The surface covered by this nanobody was mostly helical, with a small hydrophobic patch of methionine, alanine and isoleucine bordered by glutamates and other polar side chains. It belonged to the UPF0435 protein GTNG_0390 of Geobacillus thermodenitrificans. All structures described here were predicted by computer, and every outcome was calculated from the modelled interface rather than measured.

Target sequence: MDLSKRSAENVEYMIEQLKQKLKVMNFDALKPSHFSEEWYDELKDIYEMVMKRETFSPSEMQAIVEELGNLRKK

Starting nanobody: QLQLQESGPGLVKPSETLSLTCTVSGGSSSSSLQLDGWIRQPPGKGLEWIGHITSRLITFYEPSLENRVTISVDTSKNQFSLKLSSVTAADTAVYYCARHDIRKGEDHRGQGTLVTVSS

Predicted complex (target, then binder):
Amino acid sequence: MDLSKRSAENVEYMIEQLKQKLKVMNFDALKPSHFSEEWYDELKDIYEMVMKRETFSPSEMQAIVEELGNLRKK
Amino acid sequence: QLQLQESGPGLVKPSETLSLTCTVSGGSSSSSLQLDGWIRQPPGKGLEWIGHITSRLITFYEPSLENRVTISVDTSKNQFSLKLSSVTAADTAVYYCARHDIRKGEDHRGQGTLVTVSS
Repeated sequence: MDLSKRSAENVEYMIEQLKQKLKVMNFDALKPSHFSEEWYDELKDIYEMVMKRETFSPSEMQAIVEELGNLRKK
Repeated sequence: QLQLQESGPGLVKPSETLSLTCTVSGGSSSSSLQLDGWIRQPPGKGLEWIGHITSRLITFYEPSLENRVTISVDTSKNQFSLKLSSVTAADTAVYYCARHDIRKGEDHRGQGTLVTVSS
């Protein structure tokens, strides 16, 4: 998957992988019908960080979920 | 080069409020994925987690302390603070502020400041 391409397919892929790793079922609200380059790049930055690490503490997971929720406001 | 520095009174009377400030310098001014918080070490004991606050101002506190503790942030000053109310001698400890950078998986801790609760 070439995430350098800012596509809806890549957004869906990243969100699905994040849902599985963070075990959060309500992430479907993150899938906008339109997105800016800035929004996409921030999602990608979070995605890459999450996928590089094996585990997160509960506090780290909560902070990540909060940041993903803040993306909805952009 | 990120530095954290505790400040505040080293002596607090029983039943009063312990108040400490941590000033952060030498790194990126803000990060959206960080945990800022406080730990302490009572004399002759191990480290005890007090709590932390996210960049979105959500707090997490040690359950045994949550009724007495408040952690807050002043982003304009690059500071965060601890208030621990109704202190007793059991709250005497070296208090450390800390920042956990979730993106890098890095921990930064201040030098520590001794707070003594005494009449």

At the start, the binder's L33 in CDR1 and I102 in CDR3 shared the hydrophobic patch, formed by target M49, A63 and I64. Around them, binder S32, T54, R56 and H100 made polar contacts with target E60, E66 and E67. Residues are numbered sequentially along each chain, not by an antibody scheme. Each round altered the template, meaning the best design up to that point.

Round 1 made the change I102V, which came out slightly ahead in the prediction. Valine, one carbon smaller, gave up the contact with target M49 but still rested against E60 and I64 and kept the backbone hydrogen bond to R53. Binder R103 also lost a salt bridge to target E42. These losses did not explain the small gain, but the V102 design became the template.

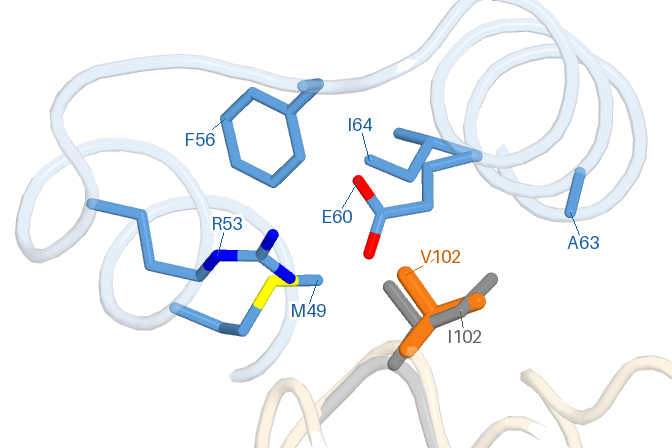
I102V beside target M49, R53, E60 and I64, with the old side chain in gray, the new one in orange and target residues in blue. Only one of the repeated predictions is pictured each time, with dashes for its possible hydrogen bonds; the text follows the consensus of the predictions, so the two can differ.

In round 2, L33N was predicted to impair binding severely. The leucine had lain against target A63, I64 and E67, whereas the asparagine variant could not be placed reliably on the target. A polar amide is costly to bury without hydrogen-bonding partners, which probably made it a poor match for this largely nonpolar spot.

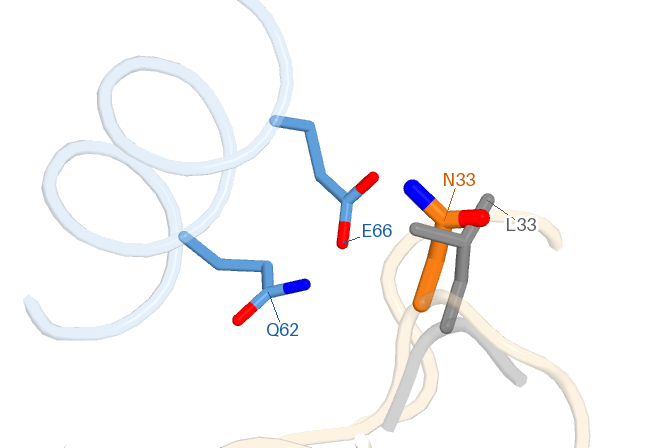
L33N with target Q62 and E66, the old binder superimposed on the new pose.

Round 3 combined L33M+V102F and finished about level with the template, which was retained. Methionine reached target I46 and M49 as well as I64 and E67, while phenylalanine spread across target M49, F56, E60, A63 and I64. However, the backbone bond to target R53 disappeared, and binder R56 and I58 in CDR2 lost their contacts. The patch appeared to accept larger nonpolar groups, with the broader packing perhaps offset by those losses.

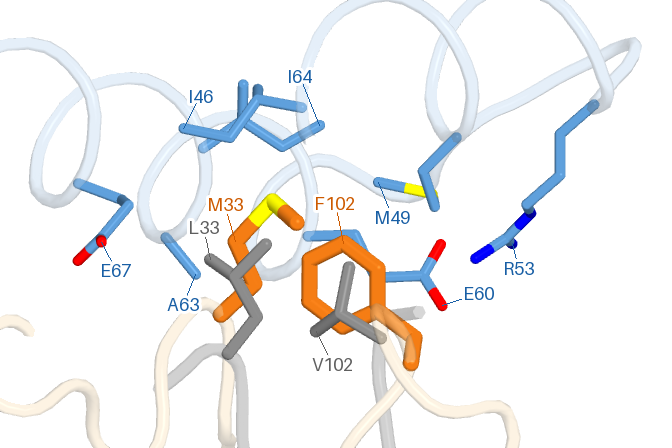
L33M+V102F among target I46, M49, R53, E60, A63, I64 and E67.

T54E+V102K, in round 4, fell far behind in the prediction. Binder T54 had hydrogen-bonded to target E66 and V102 had sat against target I64, but no dependable binding mode emerged for the variant. Either a carboxylate facing a glutamate or a charge on the hydrophobic patch could have been responsible, and the pair did not separate the two.

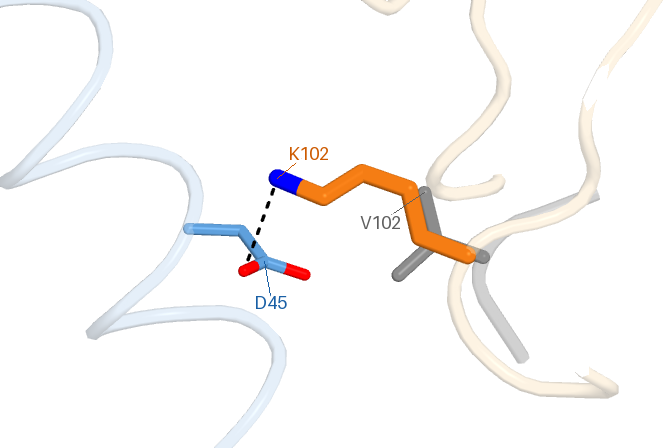
V102K with target D45, the old binder overlaid on the new pose.

Round 5 tried R56H, which left predicted binding essentially unchanged and was not kept. In CDR2, the arginine had formed a salt bridge with target E67 and leaned on N70. Histidine hydrogen-bonded to the same glutamate and lay against target E66 and N70, suggesting that a full positive charge was dispensable here.

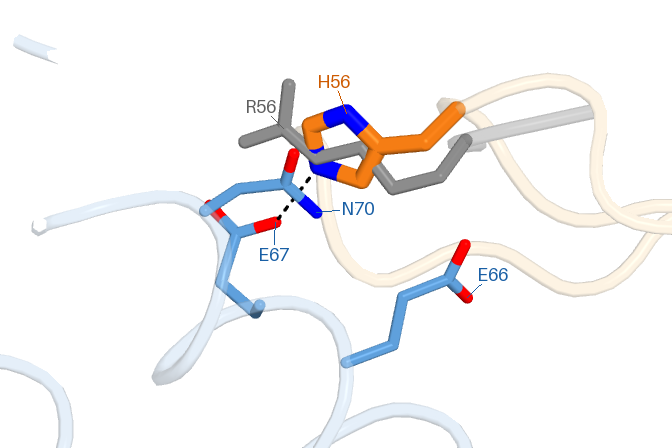
R56H next to target E66, E67 and N70.

I58K, in round 6, made no appreciable difference in silico, and the template stood. Lysine lay against target E66 much as isoleucine had, without forming a salt bridge despite their opposite charges. Elsewhere, binder L35 gained contact with target E60 and A63, and binder H52 hydrogen-bonded to target S59, to no net advantage.

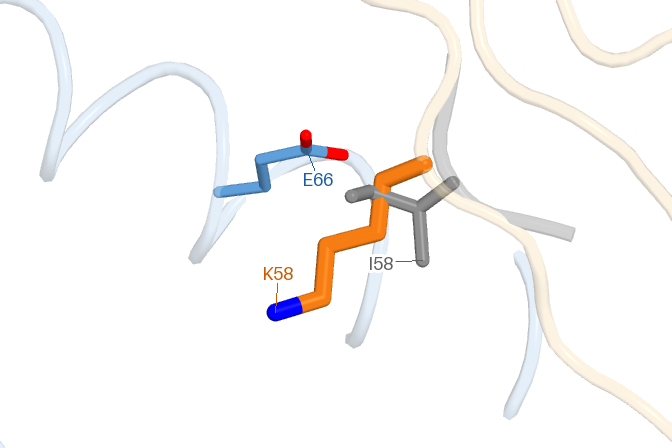
I58K alongside target E66.

Round 7 introduced V102H, which was expected to reduce affinity sharply. Where valine had fitted against target E60 and I64, histidine left the complex without a trustworthy arrangement. Since phenylalanine had been tolerated in the company of L33M, the polarity of the imidazole seemed a likelier cause than bulk alone.

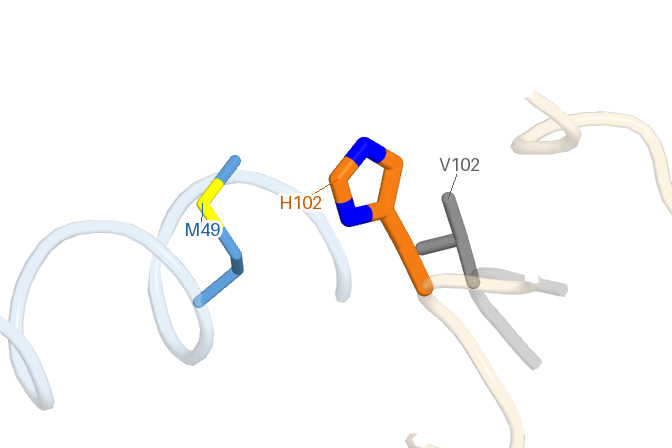
V102H with target M49, the old binder laid over the new pose.

In round 8, R56T+F60S slightly underperformed the template in silico. Threonine still touched target N70 but could not replace the salt bridge to E67. Serine made no lasting contact where the binder's phenyl ring had covered target Q62. Both changes trimmed the CDR2 interface, and either might have caused the modest setback.

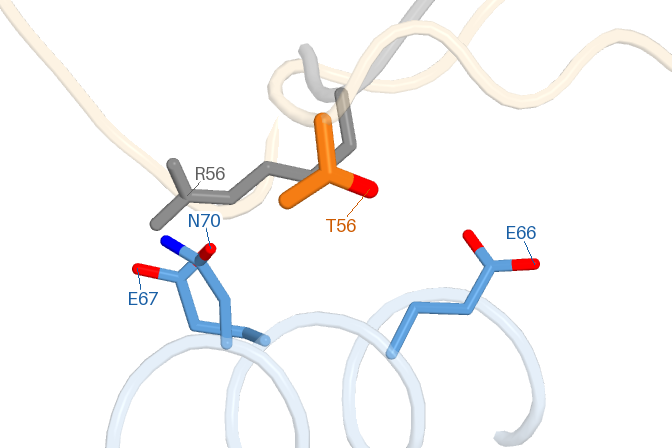
R56T near target E66, E67 and N70.

Round 9 paired S32G+V102I and roughly tied in the prediction, so neither change was carried forward. In CDR1, glycine lost the serine's hydrogen bond to target E67 and only grazed that residue. Isoleucine regained target M49, while binder L33 slipped off target A63 and I64 and binder F60 picked up target E66. Contacts were redistributed with no evident benefit.

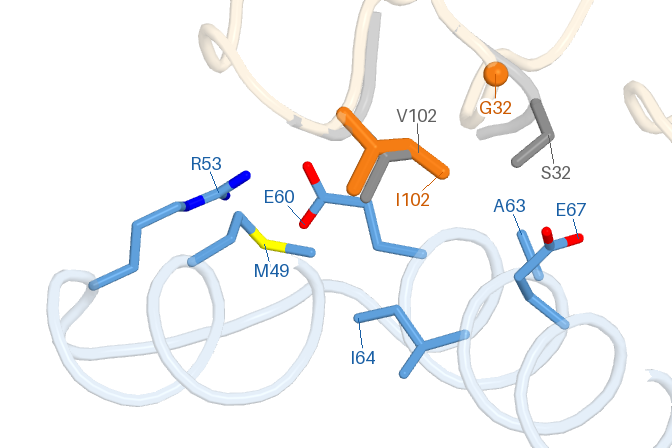
S32G+V102I with target M49, R53, E60, A63, I64 and E67.

Q34V, the change in round 10, was predicted to improve binding slightly and entered the template. Neither glutamine nor valine at this CDR1 position made a persistent contact with the target, so the interface offered no direct explanation. A β-branched residue might have steadied the backbone between binder L33 and L35, both of which did touch the target.

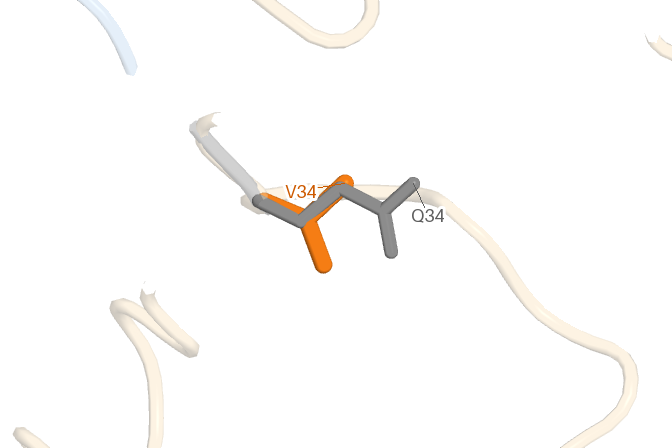
Q34V in the binder, with no target residue near enough to be drawn.

Round 11 tested V102I alone on the new template, and it came out behind in the prediction. Isoleucine again added target M49 to the valine's contacts, but binder R103 lost its own contact with that methionine. Binder T54 also gave up its hydrogen bond and packing with target E66 and met A63 instead. The extra carbon may have shifted how the binder sat, and the preference for valine agreed with round 1.

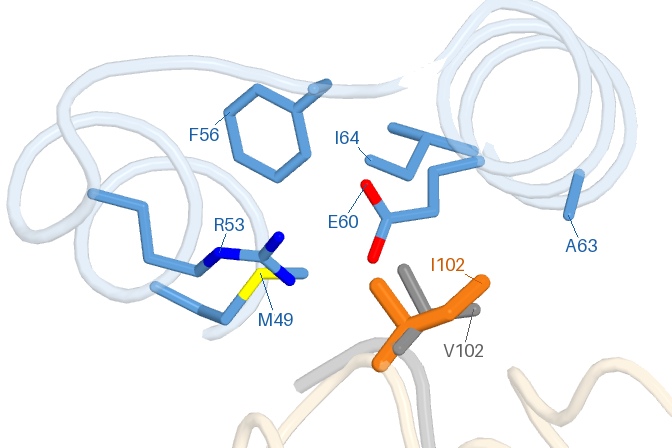
V102I among target M49, R53, F56, E60, A63 and I64.

In round 12, T54N was expected to reduce affinity. Threonine had both hydrogen-bonded to target E66 and nestled against it, whereas asparagine merely brushed A63 and E66. Binder R56, which rested on that glutamate in this template, lost the contact too. Polarity alone was apparently insufficient, and the short reach of the threonine hydroxyl probably suited the spacing better.

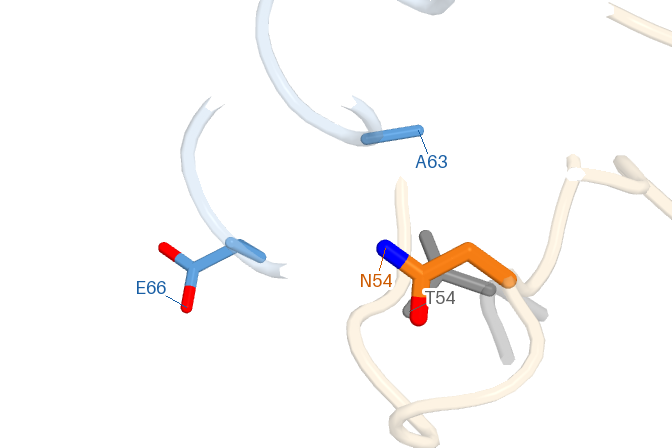
T54N beside target A63 and E66.

Round 13 brought R56T+F60Q, which performed on a par with the template in silico and did not replace it. Threonine exchanged the salt bridge to target E67 for a hydrogen bond to E66, and glutamine hydrogen-bonded to target S59 and Q62 in place of the ring's packing. Binder S55 gained a bond to target E67, although binder L33 and T54 lost some packing. Set beside round 8, this hinted that glutamine could span a gap that serine could not, though the templates differed.

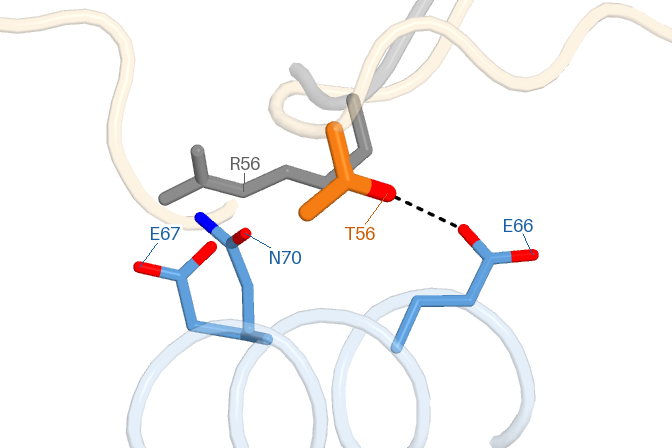
R56T shown with target E66, E67 and N70.

V102Y, in round 14, underperformed by a wide margin in silico. The valine's fit against target E60 and I64 gave way to a complex that could not be modelled with confidence. Tyrosine, like histidine, would bring both bulk and a polar group to the patch. Its hydroxyl could not be singled out, because phenylalanine had been tried only with L33M.

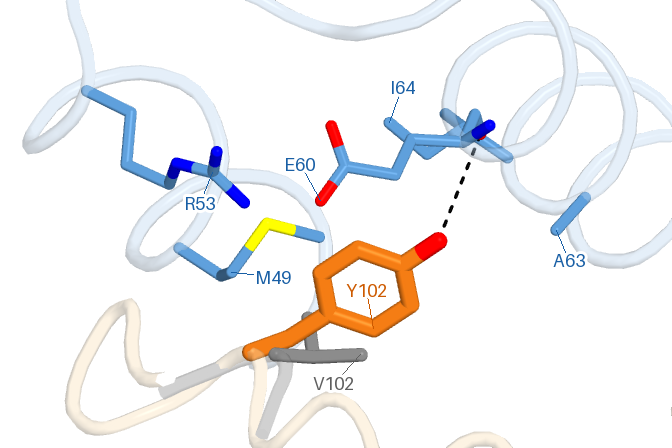
V102Y with target M49, R53, E60, A63 and I64, the old binder superimposed on the new pose.

Round 15 joined R56S+V102I, a pair predicted to impair binding. Serine hydrogen-bonded to target N70 but lacked the arginine's packing and its salt bridge to E67. Isoleucine reached target F56, and binder T54 again lost its hold on target E66. Since V102I alone had already fallen behind, the serine's share of the decline was uncertain.

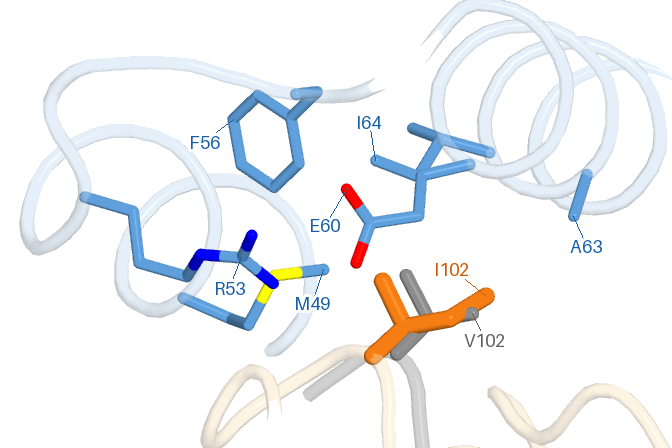
V102I with target M49, R53, F56, E60, A63 and I64 around it.

In round 16, S55H+H100R came out behind in the prediction. In CDR2, histidine formed a hydrogen bond to target E67, which serine had scarcely reached. In CDR3, arginine replaced the hydrogen bond and packing at target E60 with a salt bridge, but also brought its positive charge close to target R53. That repulsion may have outweighed the new bonds, although neither change was tested alone.

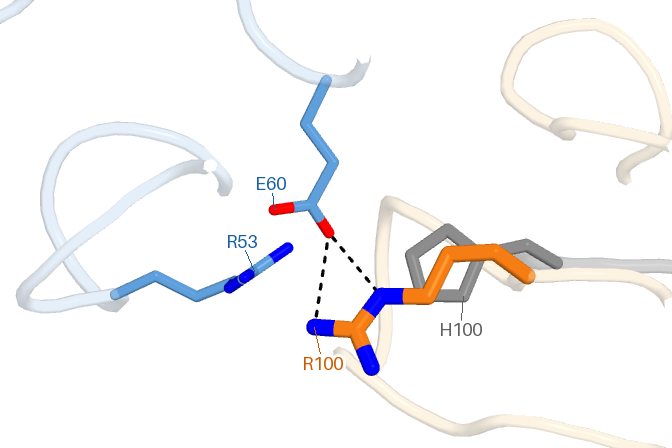
H100R near target R53 and E60.

Round 17 made S31E+I58T, which was expected to enhance affinity and became the template. Position 31 in CDR1 had no stable target contact before or after. At position 58, threonine turned a nonpolar contact with target E66 into a hydrogen bond, and binder H52 gained both a hydrogen bond and packing with target S59. A hydroxyl facing a carboxylate was a plausible source of the gain, but an indirect contribution from S31E could not be excluded.

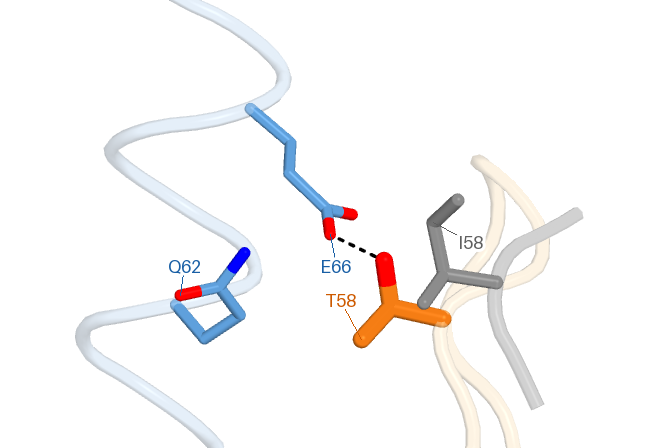
I58T beside target Q62 and E66.

This design, carrying S31E+Q34V+I58T+I102V, was the best overall. It came out far ahead of the starting nanobody in the prediction, and its interface was modelled with moderate confidence.

Final nanobody: QLQLQESGPGLVKPSETLSLTCTVSGGSSSESLVLDGWIRQPPGKGLEWIGHITSRLTTFYEPSLENRVTISVDTSKNQFSLKLSSVTAADTAVYYCARHDVRKGEDHRGQGTLVTVSS

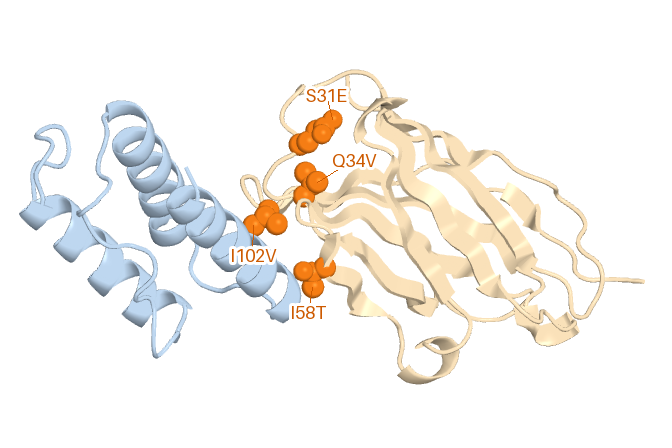
The whole final complex, with the target in pale blue, the binder in pale orange and the side chains that differ from the start as orange spheres.

For this target, the predictions favored a nonpolar center surrounded by hydrogen-bonding groups. At the center, binder L33 covered target A63 and I64, and the compact V102 met target E60 and I64 while its backbone bonded to R53. Valine was preferred to isoleucine there, and a larger nonpolar pair at 33 and 102 added nothing. Around the center, the favored design set T54 and T58 against target E66, H100 against target E60 and H52 against target S59, with R103 forming a salt bridge to target D45 and resting on M49. Binder positions 56 and 60 were more permissive when the replacements kept contact with the target, and valine was mildly preferred at the noncontacting position 34.

The predictions weighed most heavily against asparagine at binder position 33 and polar rings at 102, and plainly against asparagine at 54. On the less certain evidence of paired changes, they also discouraged a charge at 102, an acid facing target E66, serine at binder position 60 and an arginine close to target R53.